# Mutating an antibody Fv against a STAS domain-containing protein

The target was a STAS domain-containing protein from Pseudomonadota.

Target sequence: MAIKITEQSDTLTHISIADEMTIYTVLEQKNELLAQLKPGQQLQLDLSAVPEIDSAGMQLLIHLKKKAKQLDNEFSLTNHSQTVVEVIGLFNLTSFFGDPIVITADRSAS

Starting Fv, numbered sequentially along each chain: VH: EVKLQESGAELVKPGASVKLSCKASGYIAPLQLSDWVKQRPGQGLEWIGNIVSLIDIVNYNEKFKNKATLTVDTSSSTAYMQLSSLTSDDSAVYYCARRNLSGSPRRRFVLEFWGQGTSVTVSS VL: DIVMTQSQKFMSTSVGDRVSITCKASQNINNYLSWYQQKPGKSPKPLIYWASNRNTGVPDRFTGSRSGTDFTLTISNVQSEDLADYFCEQLYQYPFTFGAGTKLELK

All structures and outcomes below were computed predictions, and none was confirmed by experiment.

## Round 1: VH 106 and VL 32

R to P at VH position 106, with Y to W at VL position 32, probably made no difference to binding. VH R106 had only grazed target S110, and proline made no lasting contact. Tryptophan lost the tyrosine's hydrogen bond to target E86 but lay against both E86 and R107. VH R108 also came away from target V87 and L90. Gains and losses may have cancelled, and neither mutation was kept.

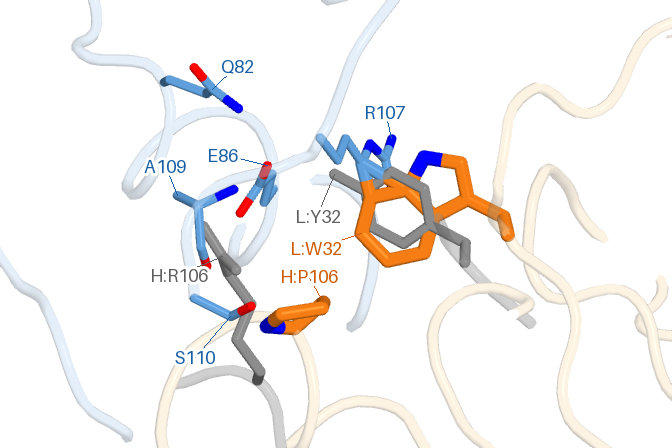
Y to W at VL 32 and R to P at VH 106 near target E86, R107 and S110, with old side chains gray, new ones orange and target residues blue. Here and below, any dashes link polar atoms that lie close in one sampled model; the discussion ignores those that don't recur across predictions.

## Round 2: VH 52 and VH 101

With V to Y at VH position 52 and L to S at VH position 101, predicted affinity went down sharply. Both original side chains had rested on target F91, and the variant could not be placed reliably on the target. Tyrosine may have crowded the ring, or small, polar serine may have left it uncovered. The two effects could not be separated, and both mutations were dropped.

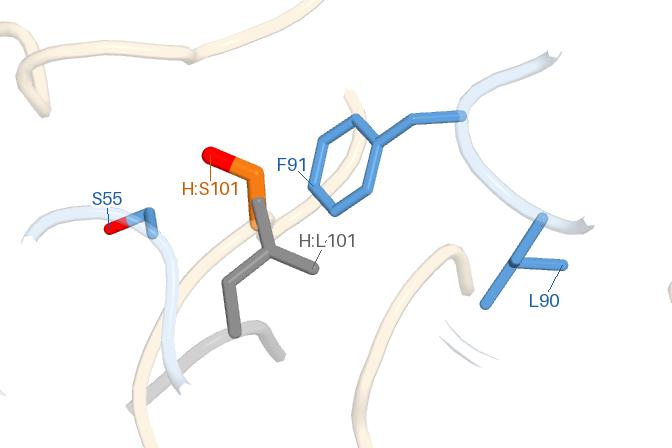
L to S at VH 101, with target S55, L90 and F91.

## Round 3: VH 108

With R to A at VH position 108, the Fv was predicted to bind the target more tightly. Arginine had formed a salt bridge with target E52, hydrogen-bonded to the I53 backbone and leaned on V87 and L90. Alanine only brushed L90. Elsewhere, VH P105 reached target V87 and VL W50 reached target E86, while VL Y32 lost its hydrogen bond to E86. Removing a long, charged side chain may have let the neighbouring loops settle, outweighing its polar contacts. The variant became the working design.

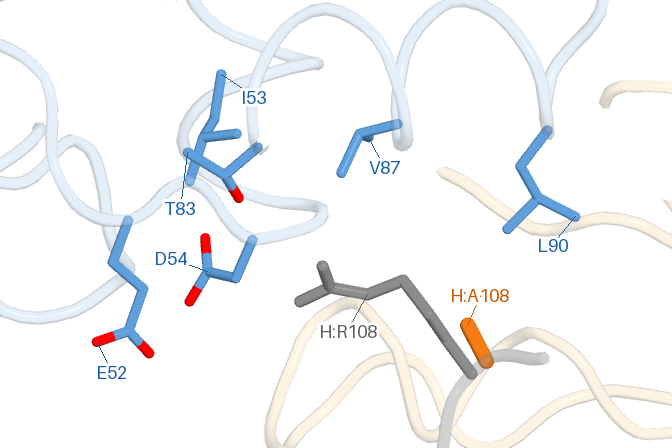
R to A at VH 108, with target E52, I53, V87 and L90.

## Round 4: VH 108 and VL 94

The variant with A to L at VH position 108 and Y to V at VL position 94 was modelled as binding far less strongly than the working design. No dependable pose emerged. VL Y94 had hydrogen-bonded to the backbone of target L90 and lain against L90 and N92, and valine lacked both its reach and its hydroxyl. Leucine also restored bulk where alanine had hardly met the target. Either change could have been responsible, and neither was kept.

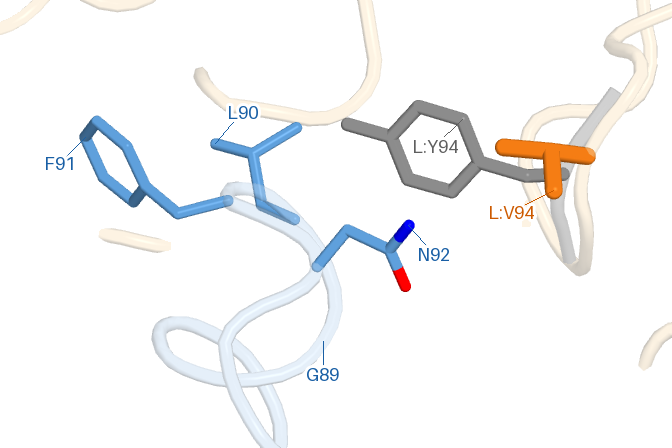
Y to V at VL 94, laid onto the working design's pose beside target G89, L90, F91 and N92.

## Round 5: VH 109 and VL 28

F to Y at VH position 109, with N to L at VL position 28, probably impaired binding. The phenylalanine had packed against target E86 and L90. Tyrosine hydrogen-bonded to both backbones, but its packing on E86 was lost, as was that of VL W50. VL L28 newly touched target S110, and VH A108 settled onto target L90. The added hydrogen bonds may not have repaid the cost of burying a hydroxyl, although that mutation was not tested alone. Both were discarded.

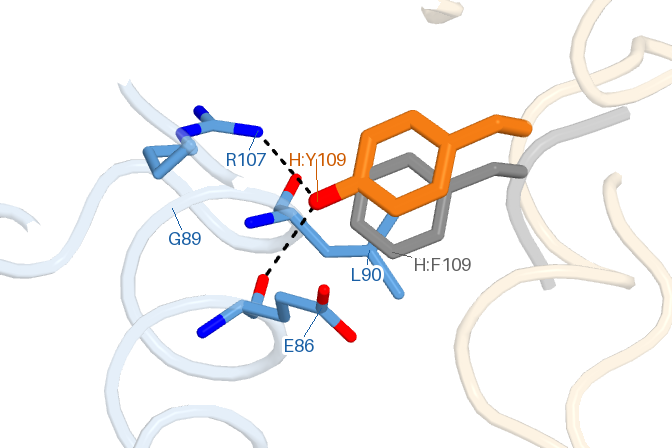
F to Y at VH 109, with target E86, G89, L90 and R107.

## Round 6: VH 31

For L to D at VH position 31, predicted affinity fell steeply. This CDR-H1 leucine had sat among target S55, M58, Q59, I62 and F91, bridging two helical segments. With aspartate, no credible complex was found. A short, charged side chain would be costly to strip of water and would fill this largely nonpolar hollow poorly, which likely explained the loss. Leucine stayed.

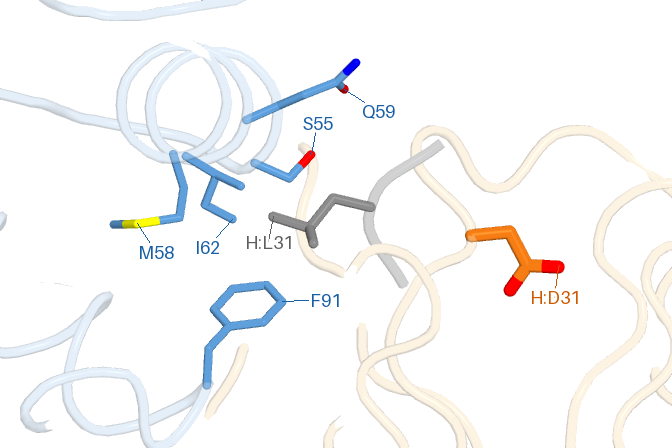
L to D at VH 31, laid onto the working design's pose among target S55, M58, Q59, I62 and F91.

## Round 7: VH 99 and VL 94

With R to H at VH position 99 and Y to R at VL position 94, the Fv was expected to bind more loosely. VH R99 had pressed on target L90, which histidine scarcely reached. VL R94 hydrogen-bonded to target N92 and the G89 backbone but gave up the tyrosine's hold on L90. VL Y32 regained its bond to target E86, while VH I57 left target F96 and VL W50 left target E86. Both mutations reduced the cover on L90, a plausible shared cause, and neither was kept.

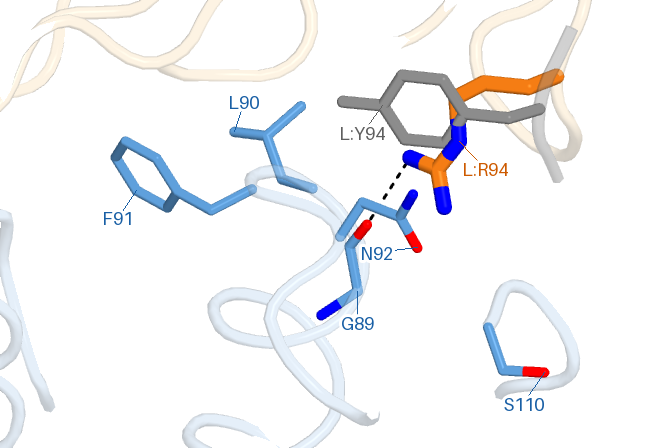
Y to R at VL 94, with target G89, L90, F91 and N92.

## Round 8: VH 52

The variant with V to I at VH position 52 was computed to bind more strongly than the working design. Isoleucine preserved this CDR-H2 position's contact with target F91 and extended to L93. VL F96 also closed onto target L90, while VH P105 slipped off target V87. One extra carbon apparently filled space on the hydrophobic patch without crowding it. The mutation was carried forward alongside VH A108.

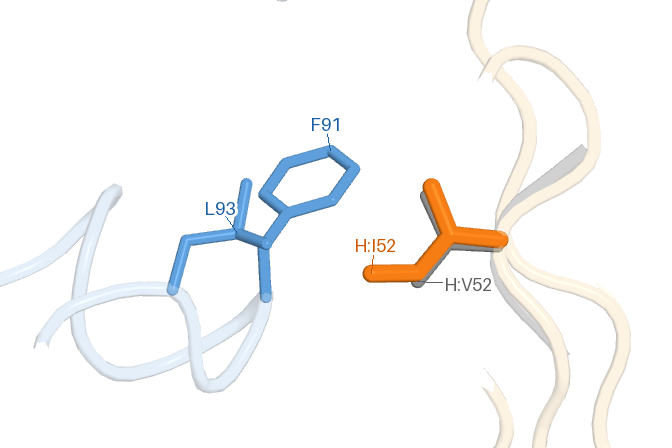
V to I at VH 52, with target F91 and L93.

## Round 9: VH 31

L to R at VH position 31 probably impaired binding severely. Leucine had still been nestled among target S55, M58, Q59, I62 and F91, whereas the arginine variant had no convincing placement. Both a short acid and a long base had now fared badly here, suggesting that the site needed a nonpolar side chain of suitable size. The working design was unchanged.

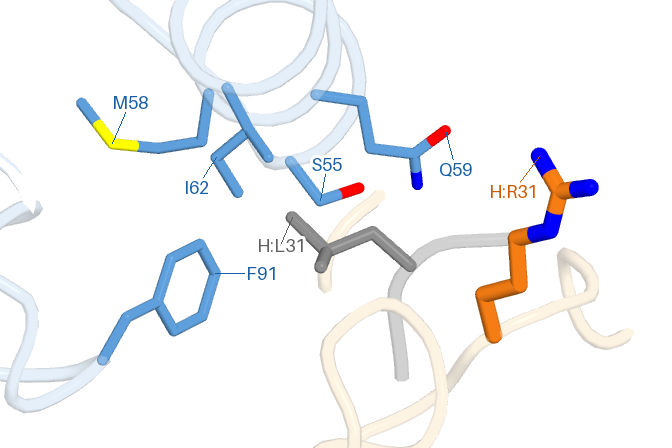
L to R at VH 31, with target S55, M58, Q59, I62 and F91.

## Round 10: VL 94

For Y to K at VL position 94, predicted affinity dropped a long way. The binding pose became uncertain, and this time the loss could be assigned to this CDR-L3 position alone. Tyrosine's rigid ring presumably covered target L90 and N92 while aiming its hydroxyl at the L90 backbone, a combination that flexible lysine could not supply. Tyrosine was retained.

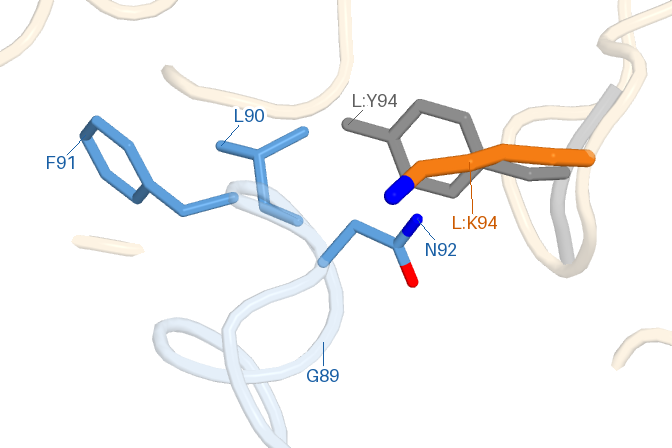
Y to K at VL 94, laid onto the working design's pose beside target G89, L90, F91 and N92.

## Round 11: VH 32 and VH 54

With Q to H at VH position 32 and L to Y at VH position 54, the Fv was predicted to bind more tightly. Glutamine had made no consistent contact, and histidine lightly touched target F91. Tyrosine kept the leucine's contact with target Q59 and added I62 on the next helical turn. VL Y94 gained target F91, while VL F96 eased off target L90. Broader cover of nonpolar surface may have helped, but this round could not apportion the credit. Both mutations entered the working design.

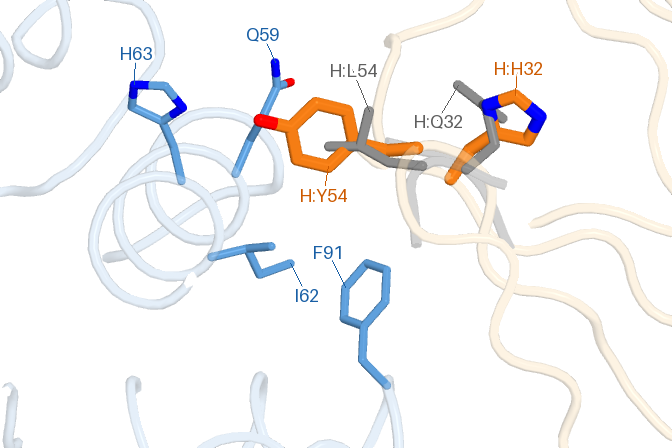
L to Y at VH 54 and Q to H at VH 32, with target Q59, I62, H63 and F91.

## Round 12: VH 110

The variant with V to I at VH position 110 was modelled as binding about as strongly as the working design. Neither side chain at this CDR-H3 position held a contact with the target, so the extra carbon presumably had no target surface to cover. Valine stayed.

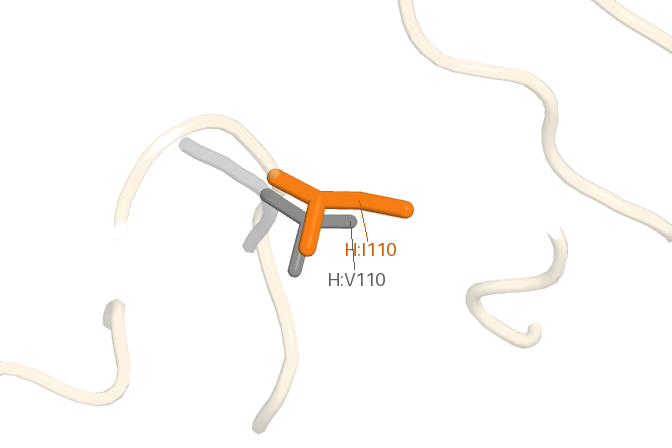
V to I at VH 110, with no target residue close enough to draw.

## Round 13: VH 54

Y to F at VH position 54 probably left binding much as it was. Phenylalanine lay against target Q59 and I62 just as tyrosine had. The hydroxyl had formed no hydrogen bond to the target and appeared dispensable. The working design kept tyrosine.

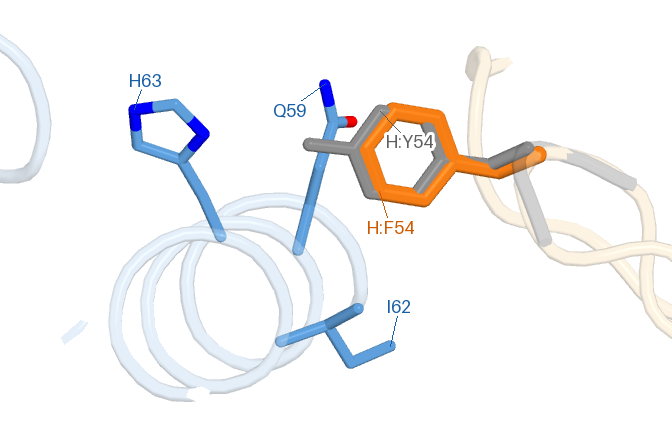
Y to F at VH 54, with target Q59, I62 and H63.

## Round 14: VL 30

For N to L at VL position 30, predicted affinity stayed about the same. The CDR-L1 asparagine had skimmed target R107, and leucine rested on target D106 instead. A nonpolar side chain likely gained little from a charged partner near the target's C-terminus. The mutation was not kept.

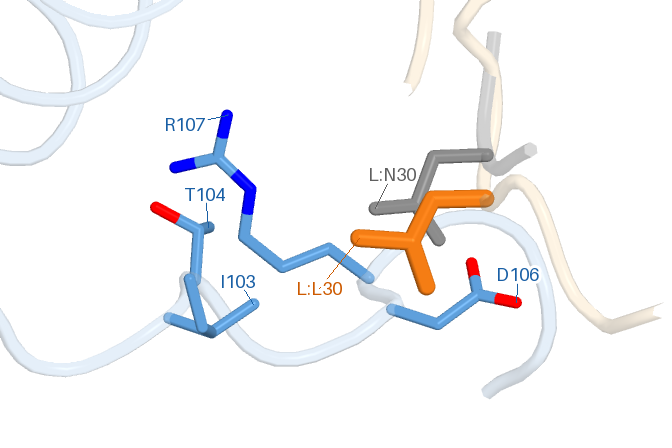
N to L at VL 30, with target I103, T104, D106 and R107.

## Round 15: VH 54

With Y to L at VH position 54, the Fv was expected to bind much like the working design. The restored leucine touched target Q59 but not I62, and its backbone hydrogen-bonded to target K66. VH L31 lost its contact with target S55. Since undoing this half of round 11 cost little, VH H32 may have supplied much of that gain, though its faint contact did not explain how. Tyrosine remained.

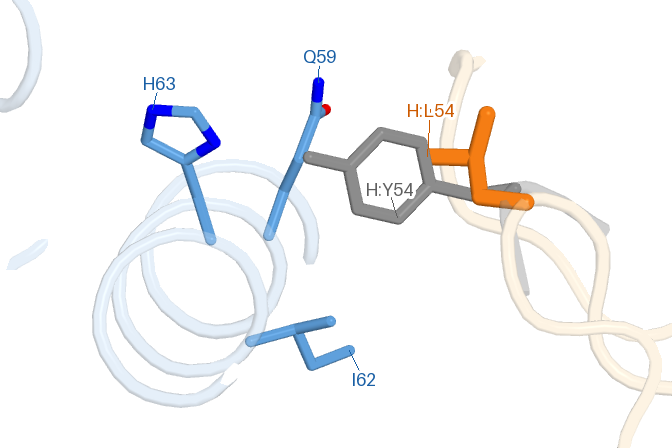
Y to L at VH 54, with target Q59, I62 and H63.

## Round 16: VH 108

The variant with A to G at VH position 108 was computed to bind about as strongly as the working design. Both residues made only glancing contact with target L90. VL N30 gained target S108, VL Y92 met target R107, and VL Y32 hydrogen-bonded to that same arginine, all without a clear benefit. The gain in round 3 therefore seemed to stem from removing the binder's arginine more than from alanine's methyl group. Alanine was retained.

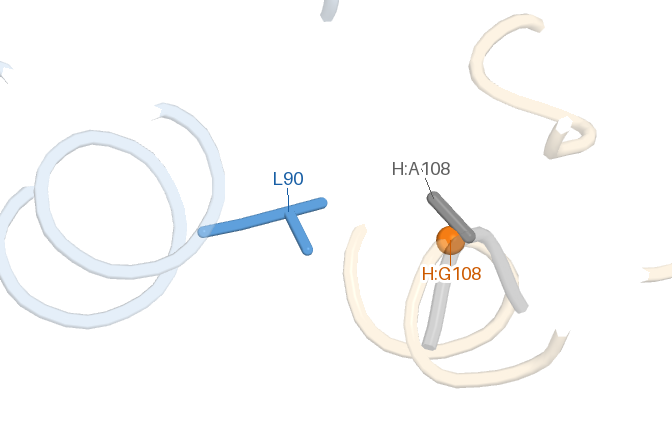
A to G at VH 108, with target L90.

## Round 17: VL 96

F to Y at VL position 96 probably impaired binding greatly. Both rings sat at the edge of contact with target L90, but the surroundings shifted. VH I52 lost target L93, VH P105 moved from target E52 to V87, and VL Y94 stopped packing on target L90 as VH A108 moved onto it. The hydroxyl may have disturbed the junction between VH and VL, though the residue's own contacts did not explain so large a loss. Phenylalanine stayed.

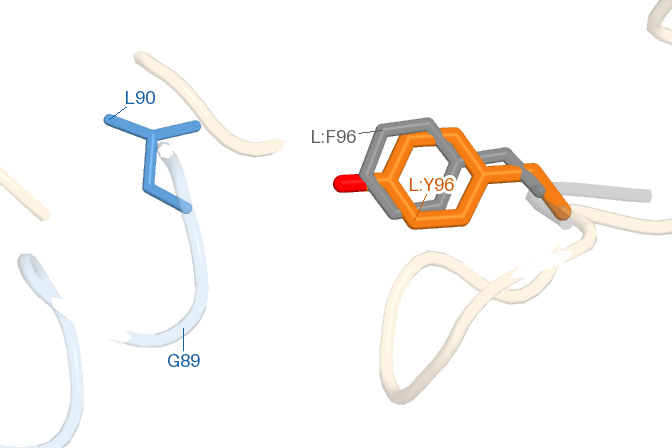
F to Y at VL 96, with target G89 and L90.

## The final design

The best design was the one reached in round 11, and it was predicted to bind far better than the start, with a confidently modelled interface. Its mutations were all in VH: Q to H at position 32, V to I at position 52, L to Y at position 54 and R to A at position 108.

Final sequences: VH: EVKLQESGAELVKPGASVKLSCKASGYIAPLHLSDWVKQRPGQGLEWIGNIISYIDIVNYNEKFKNKATLTVDTSSSTAYMQLSSLTSDDSAVYYCARRNLSGSPRRAFVLEFWGQGTSVTVSS VL: DIVMTQSQKFMSTSVGDRVSITCKASQNINNYLSWYQQKPGKSPKPLIYWASNRNTGVPDRFTGSRSGTDFTLTISNVQSEDLADYFCEQLYQYPFTFGAGTKLELK

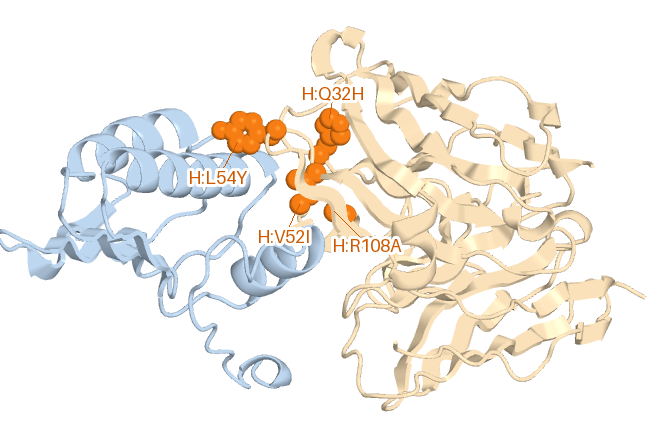
The whole final complex, with the target pale blue, the binder pale orange and side chains that differ from the start as orange spheres.

## What the target wanted from a binder

The predictions favored close nonpolar cover of target L90, F91 and L93 and the adjoining helix face at M58, Q59 and I62. Leucine at VH 31 bridged these surfaces, and isoleucine suited VH 52 better than valine. VL 94 did best as tyrosine, combining packing with a backbone hydrogen bond, and VL 96 did better as phenylalanine. VH R99, L101 and F109 also covered this patch and seemed worth preserving, although each was changed only in a pair. VH L33 and I55 added packing and VH N59 hydrogen-bonded to target N92, but these were never varied.

Around that core, the predictions favored a small residue, alanine or glycine, at VH 108, and tentatively histidine at VH 32. VH 54 accepted tyrosine, phenylalanine or leucine about equally.

They argued against charge at VH 31 or VL 94 and against an added hydroxyl at VL 96. Paired mutations also cast doubt on tyrosine at VH 52 or VH 109. Extra contacts with the target's C-terminal stretch, D106 to S110, brought no evident gain, and salt bridges or added hydrogen bonds were a poorer guide to predicted binding than the fit around target L90 and F91.